Building a minibinder around an antitoxin's helical surface

A glutamate stands out among the leucines and alanines of this binding site, offering a negative charge beside an oily patch. It belongs to the target, an antitoxin Xre-like helix-turn-helix domain-containing protein from Holophagaceae. Every structure and binding outcome here was computed, and none was checked by experiment.

Target sequence: MSRSPNTALPVQDDPSALAFRTFLAVAERWGLPVKERLALLGIAKSTYTVWLKRLETGDLRDVDGDKVDRMAYVLGIYELSGSVFPDGVAWTTRANQAPVFRGRRPLDRMLDGRMEDLIETLGYLKTASMGLL

Starting binder, 91 residues: SDDEADELIDRIESSGELAPSQISEVRRLRREGRYDEIAEILRRQLNSYERRLERAVEELTGEEDSEAFVERPVELPLGGAIELLRFLNRR

Predicted structure:
Amino acid sequence: MSRSPNTALPVQDDPSALAFRTFLAVAERWGLPVKERLALLGIAKSTYTVWLKRLETGDLRDVDGDKVDRMAYVLGIYELSGSVFPDGVAWTTRANQAPVFRGRRPLDRMLDGRMEDLIETLGYLKTASMGLL
Amino acid sequence: SDDEADELIDRIESSGELAPSQISEVRRLRREGRYDEIAEILRRQLNSYERRLERAVEELTGEEDSEAFVERPVELPLGGAIELLRFLNRR
């Protein structure tokens, strides 16, 4: 079965719904209020509300690639923090003196809202997972 | 060139993409010209990370088929490894 050029990804290959479902589960595990979820995703509340509706009806697709990437980095931070630390949730909320966090909570850096903030947080966790801190 | 491979290996080391023992092995293999073995180390690291992310997605959502989602972010946290693998594949 051939695919038409320039069309949206087929639904079964589109990561949008799974990415958002995964993000919501992480956000629940971290106890994040909606305002913080919006900051991590880089979206407006109206967009978030639409995504929730479409997820519920099975119609969520074609989420911007940069937003899917943010959700994937959040997943990566969740997975590594849970594997590296006995209480990964507590780690995200405990003030951290490492230069990358400047004495703030790792969650505070993540909430600054840039992709770089997520990348640097994941990089710290990668380094910690290798015993290089 | 071998200079480009060395620069990529240095970037991989500084970014923590591989453990110190893996870096030592990669550098030895580079000096010995055993590039296929370097590529295998890099592929194993990429695959291991992807499987961890897939397991996390399954735990969080119950979805077993997450490859399309978890493949997207690997480039940034393992970017040096991916670039070196691409370089080695073009040889």

That glutamate, the target's Glu79, formed a salt bridge with Arg52 on the binder's third helix. The fourth helix laid Phe69 against the neighboring hydrophobic patch. Each mutant was made from the running best, and mutated residues always belong to the binder.

The first mutant combined Ile41 to Val in helix 3 with Glu75 to Arg in helix 4, neither of which had steadily touched the target. Predicted binding improved relative to the start, and both mutations were carried forward. The new residues made no steady contact either, leaving the gain unexplained and the credit undivided.

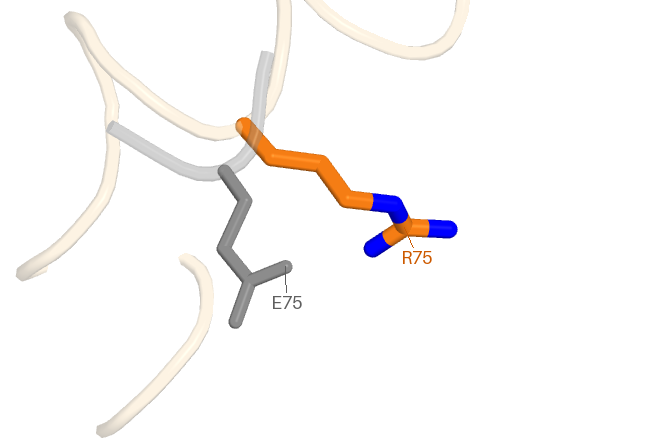
Glu75 to Arg, with no target residue near enough to draw; close-ups show old side chains in gray, new ones in orange and target residues in blue. Only one of the repeated predictions is pictured each time, with dashes for its possible hydrogen bonds; some don't hold up in repeat predictions, and the text doesn't count them.

Leu76 to Met changed a helix 4 residue resting on the target's Tyr73. One would expect this mutant to bind about as tightly as the running best, and it was not kept. Methionine met the same ring, suggesting that either flexible, oily side chain could serve.

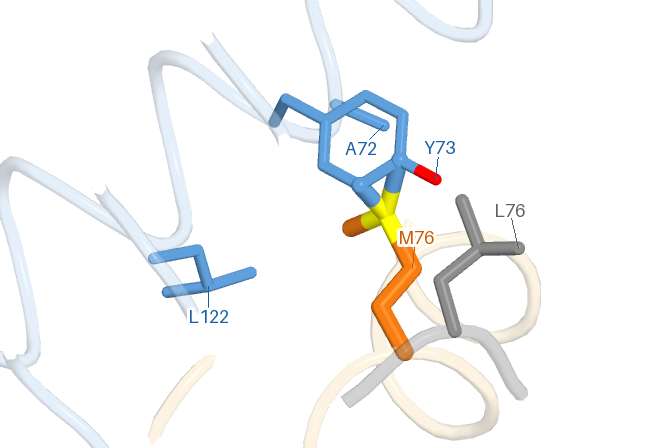
Leu76 to Met, with the target's Ala72, Tyr73 and Leu122.

Ala56 to Pro altered a spot in helix 3 lying against the target's Glu79. On its own, it appeared to disfavor predicted binding strongly, and was dropped. No reliable pose emerged. Proline lacks the backbone hydrogen a helix needs, so it probably distorted this contact helix.

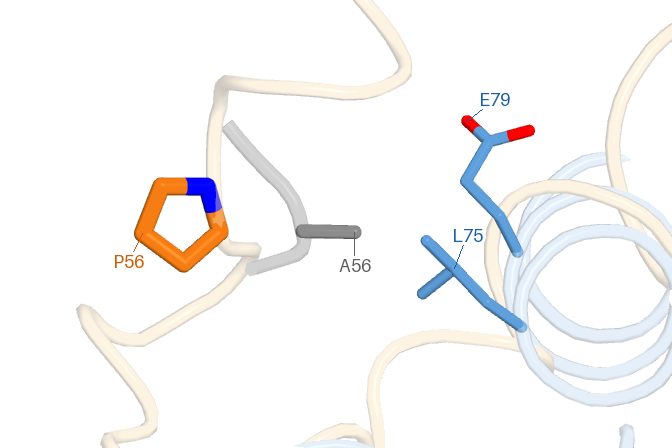
Ala56 to Pro, laid onto the earlier pose, with the target's Leu75 and Glu79.

Phe69 to Leu shrank the side chain nestled among the target's Leu18, Ala19, Thr22, Val68, Met71, Ala72 and Leu75. Versus the running best, it was predicted to bind about equally well, and Phe stayed. Leucine lost Val68 and Met71 but kept the rest, apparently covering enough of the patch without a ring.

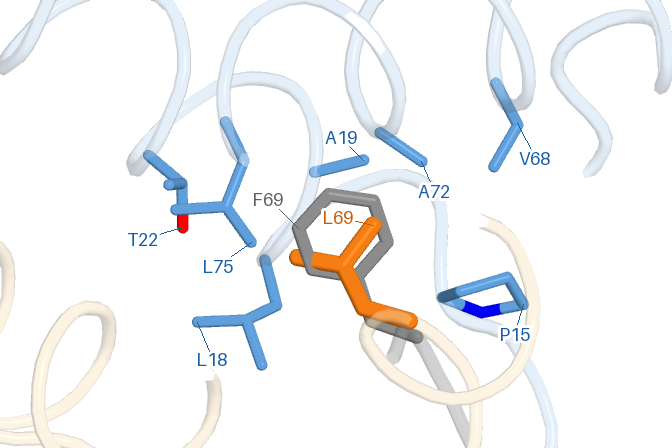
Phe69 to Leu, among target residues including Leu18, Thr22, Val68 and Leu75.

Next came Leu18 to Asn with Thr61 to Asp. The binder's Leu18, in a loop, grazed the target's Met130, while Thr61 in helix 3 met the target's Leu18, Arg21 and Thr22. Predicted binding weakened sharply, and the pair was discarded. The binder took a different pose, with neither new residue in steady contact. A charge beside the target's leucine may have been costly, though neither mutation was tested alone.

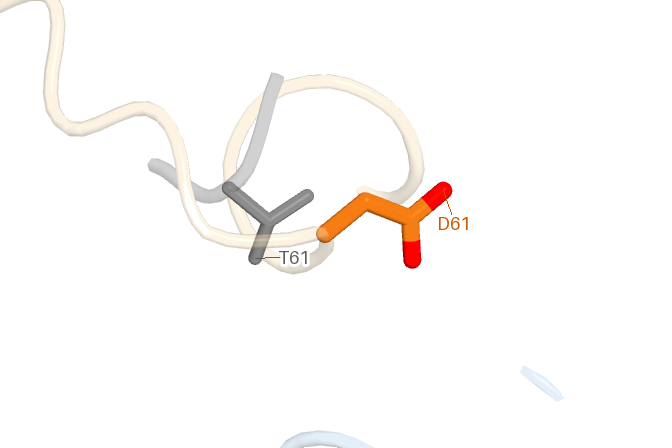
Thr61 to Asp, with the old binder laid onto the new pose and no target residue near enough to draw.

Pro73 to Thr replaced a helix 4 proline touching the target's Ala72. One would expect this mutant to bind more tightly, and it became the running best. Threonine also reached the target's Leu75, while the binder's Gln45 and Tyr49 picked up the target's Leu133. Removing proline may have let the helix settle, with a small replacement fitting the space.

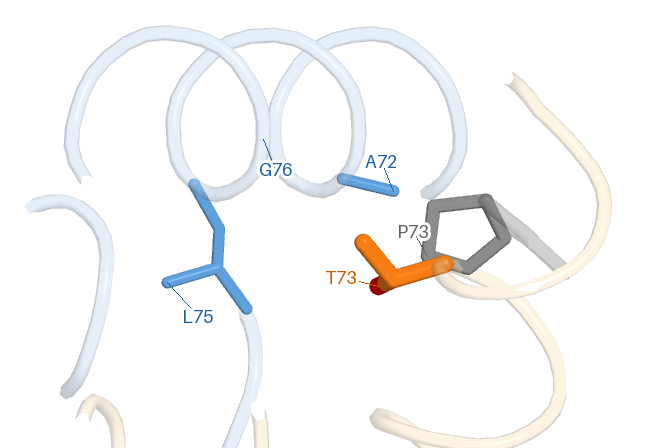
Pro73 to Thr, with the target's Ala72, Leu75 and Gly76.

Glu71 to Asn removed a helix 4 charge with no steady target partner. By itself it appeared neutral for predicted binding and was not kept. Asparagine found no partner either.

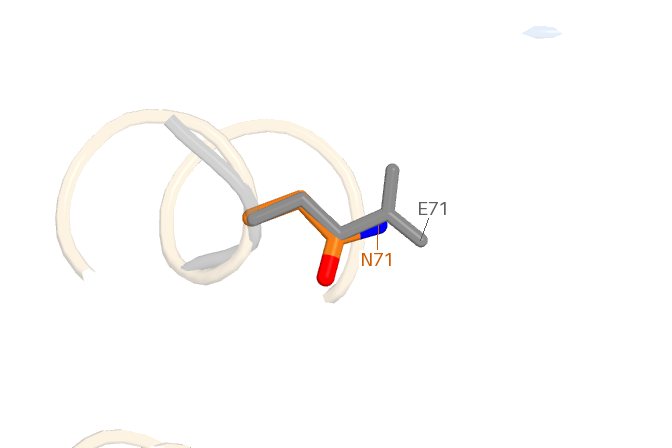
Glu71 to Asn, with no target residue near enough to draw.

Phe69 to His and Thr73 to Ile together changed the ring on the hydrophobic patch and its neighbor on the target's Ala72 and Leu75. Versus the running best, the pair was predicted to bind far worse, and was dropped. The pose shifted: histidine left the patch for the target's Gln12 and Asp13, and isoleucine moved onto its Leu18 and Ala19. A polar ring plausibly suited the patch poorly, but either mutation could have contributed.

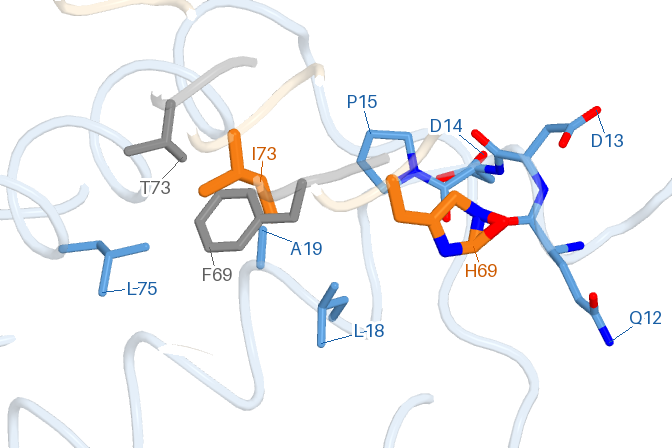
Phe69 to His and Thr73 to Ile, with target residues including Gln12, Asp13, Leu18 and Ala19.

Phe69 to Trp enlarged that same ring, which by now also touched the target's Pro15. Predicted binding weakened, so Phe remained. Tryptophan held most of the patch and hydrogen-bonded to the target's Thr22, but lost Pro15. Since the smaller leucine had been tolerated, excess bulk was a likely cause.

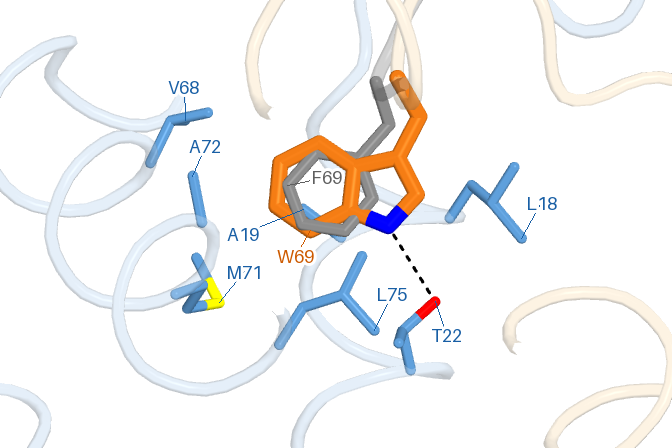
Phe69 to Trp, among target residues including Leu18, Thr22, Met71 and Leu75.

Ala19 to Arg was paired with Ala56 to Glu. The former alanine, in a loop, brushed the target's Met130 and Gly131; the latter lay on its Glu79. One would expect about the same binding as the running best, and neither was kept. Arginine rested on the target's Gly131, and glutamate on its Tyr78 and Glu79. Position 56 apparently had room for a longer, helix-friendly residue, though opposing effects could have canceled.

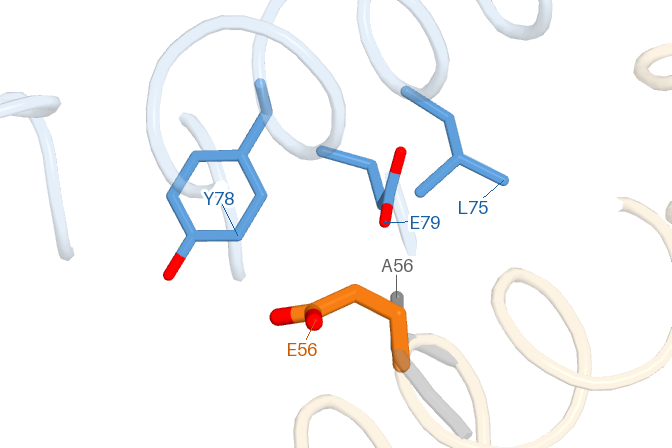
Ala56 to Glu, with the target's Leu75, Tyr78 and Glu79.

Glu67 to Ala trimmed a helix 4 residue without steady target contact. Taken alone, it appeared to leave predicted binding unchanged, and was set aside. Alanine likewise stayed out of the interface.

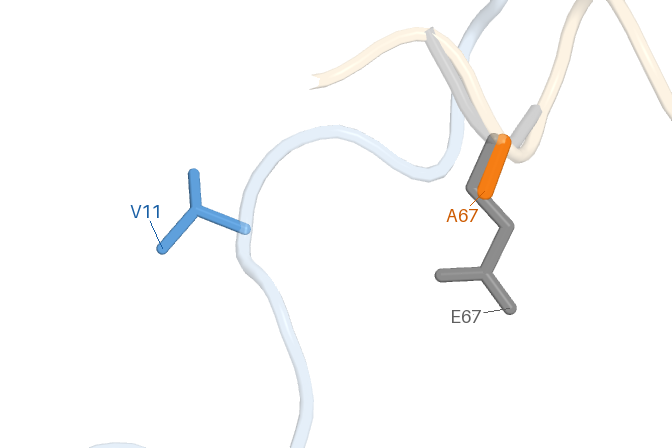
Glu67 to Ala, with the target's Val11.

Glu17 to Leu changed a loop residue that just reached the target's Lys126 and Gly131. Versus the running best, it was predicted to bind worse, and Glu stayed. Leucine made no steady contact, and the binder's Gln45 let go of the target's Leu133. Losing a loose attraction to the lysine may have mattered.

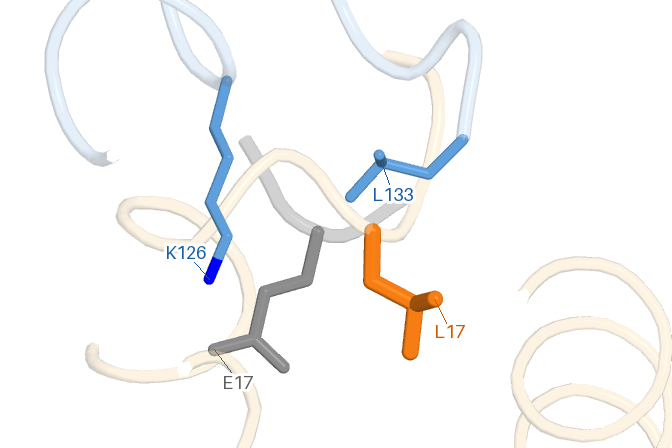
Glu17 to Leu, with the target's Lys126 and Leu133.

Thr73 to Ile, now alone, revisited the residue on the target's Ala72 and Leu75. Predicted binding weakened, less than with His69 alongside, and Thr was retained. Isoleucine touched only Ala72, and the binder's contacts with the target's Leu133 vanished. Threonine's smaller size or its hydroxyl probably suited this spot better.

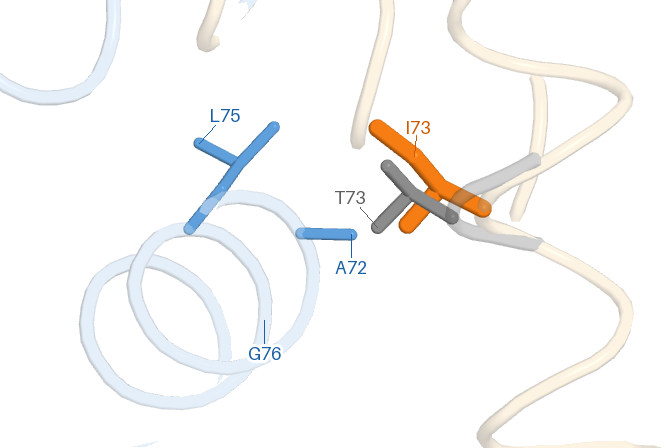
Thr73 to Ile, with the target's Ala72, Leu75 and Gly76.

Leu60 to Ile reshaped a helix 3 side chain lying against the target's Ala25, Val26, Arg29 and Tyr78. One would expect it to bind roughly as tightly as the running best, and it was not adopted. Isoleucine kept all but Val26, suggesting that oiliness mattered more than exact branching.

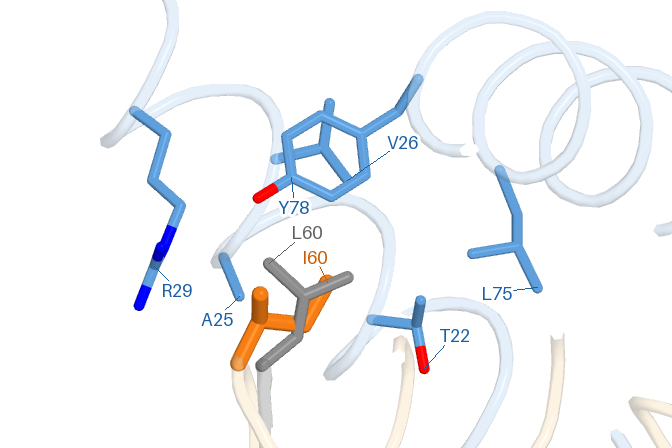
Leu60 to Ile, with target residues including Ala25, Val26, Arg29 and Tyr78.

Arg52 to Gln came with Leu78 to Ile. Besides its salt bridge to the target's Glu79, Arg52 hydrogen-bonded to the target's Ser83 and Leu132 backbone; Leu78, in a loop, touched the target's Leu133. Together they appeared to disfavor predicted binding heavily, and were dropped. Glutamine still lay against Glu79 but made none of those bonds, and isoleucine lost Leu133. The missing charge was the likelier cause, though it was never isolated.

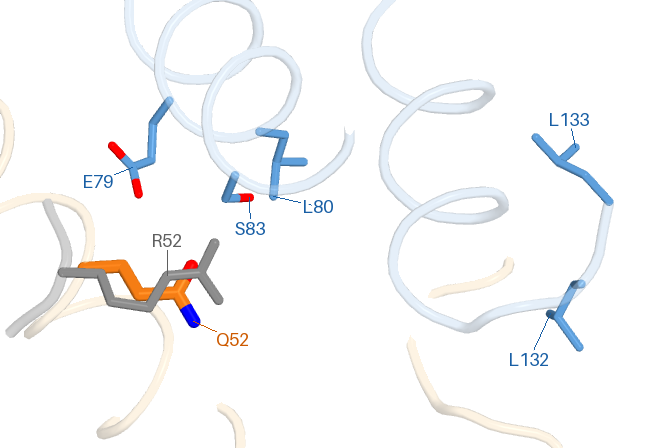
Arg52 to Gln, with target residues including Glu79, Ser83 and Leu132.

Pro77 to Val changed a helix 4 residue that touched the target's Leu122 and Leu133 and made a backbone hydrogen bond to its Lys126. Versus the running best, it was predicted to bind better, and was carried forward. Valine kept Leu122 and the bond, trading Leu133 for packing against Lys126, to which the binder's Ser15 gained a backbone hydrogen bond. Freeing the backbone while keeping a compact, oily side chain probably helped.

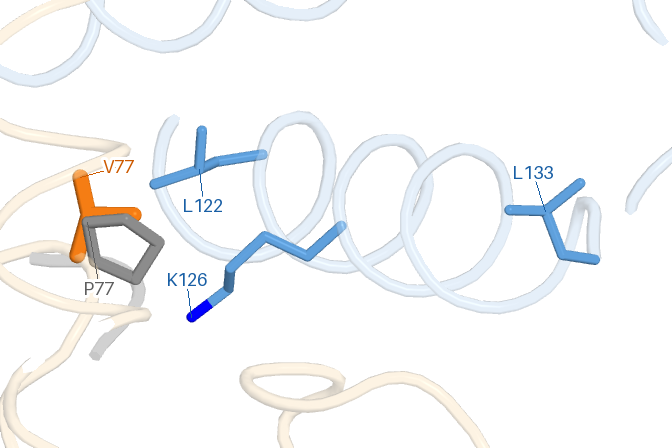
Pro77 to Val, with the target's Leu122, Lys126 and Leu133.

Ser15 to Ala altered the helix 1 residue making that new bond. Predicted binding was essentially unchanged, and Ser stayed. Alanine only skimmed the target's Lys126, so the bond probably contributed little.

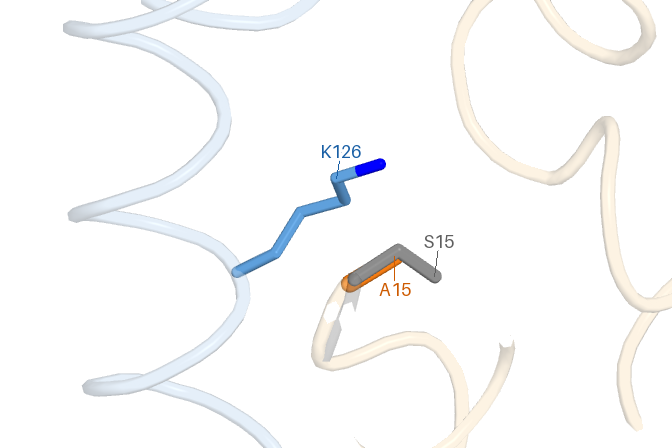
Ser15 to Ala, with the target's Lys126.

Ile82 to Val shortened a helix 5 residue with no steady target contact. One would expect binding much like that of the running best, and it was not kept. Valine also remained clear of the target.

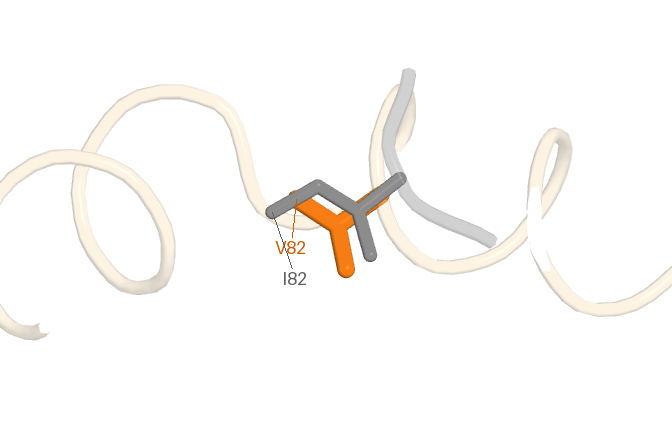
Ile82 to Val, with no target residue near enough to draw.

The overall best carried Ile41 to Val, Glu75 to Arg, Pro73 to Thr and Pro77 to Val. It was predicted to bind far better than the start, with a confidently modelled interface.

Final binder: SDDEADELIDRIESSGELAPSQISEVRRLRREGRYDEIAEVLRRQLNSYERRLERAVEELTGEEDSEAFVERTVRLVLGGAIELLRFLNRR

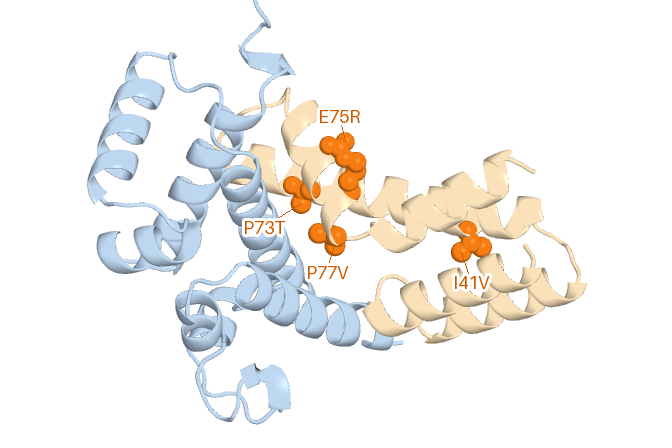
The final complex, with the target pale blue, the binder pale orange and side chains that differ from the start as orange spheres.

For this target, the predictions favor two helices covering the hydrophobic surface around its Leu18, Ala72 and Leu75. On the binder, that means Phe or Leu at 69, Leu or Ile at 60, and Leu or Met at 76, supported by Leu53 and Val57, which were never varied. They prefer Thr at 73 over Pro or Ile, and Val at 77 over Pro, beside the target's Leu122 and Lys126. They also favor keeping the binder's Glu17 near that lysine.

The predictions argue against proline at 56 and tryptophan at 69. More tentatively, since these came in pairs, they warn against histidine at 69 and aspartate at 61, and favor keeping the positive charge of Arg52 facing the target's Glu79.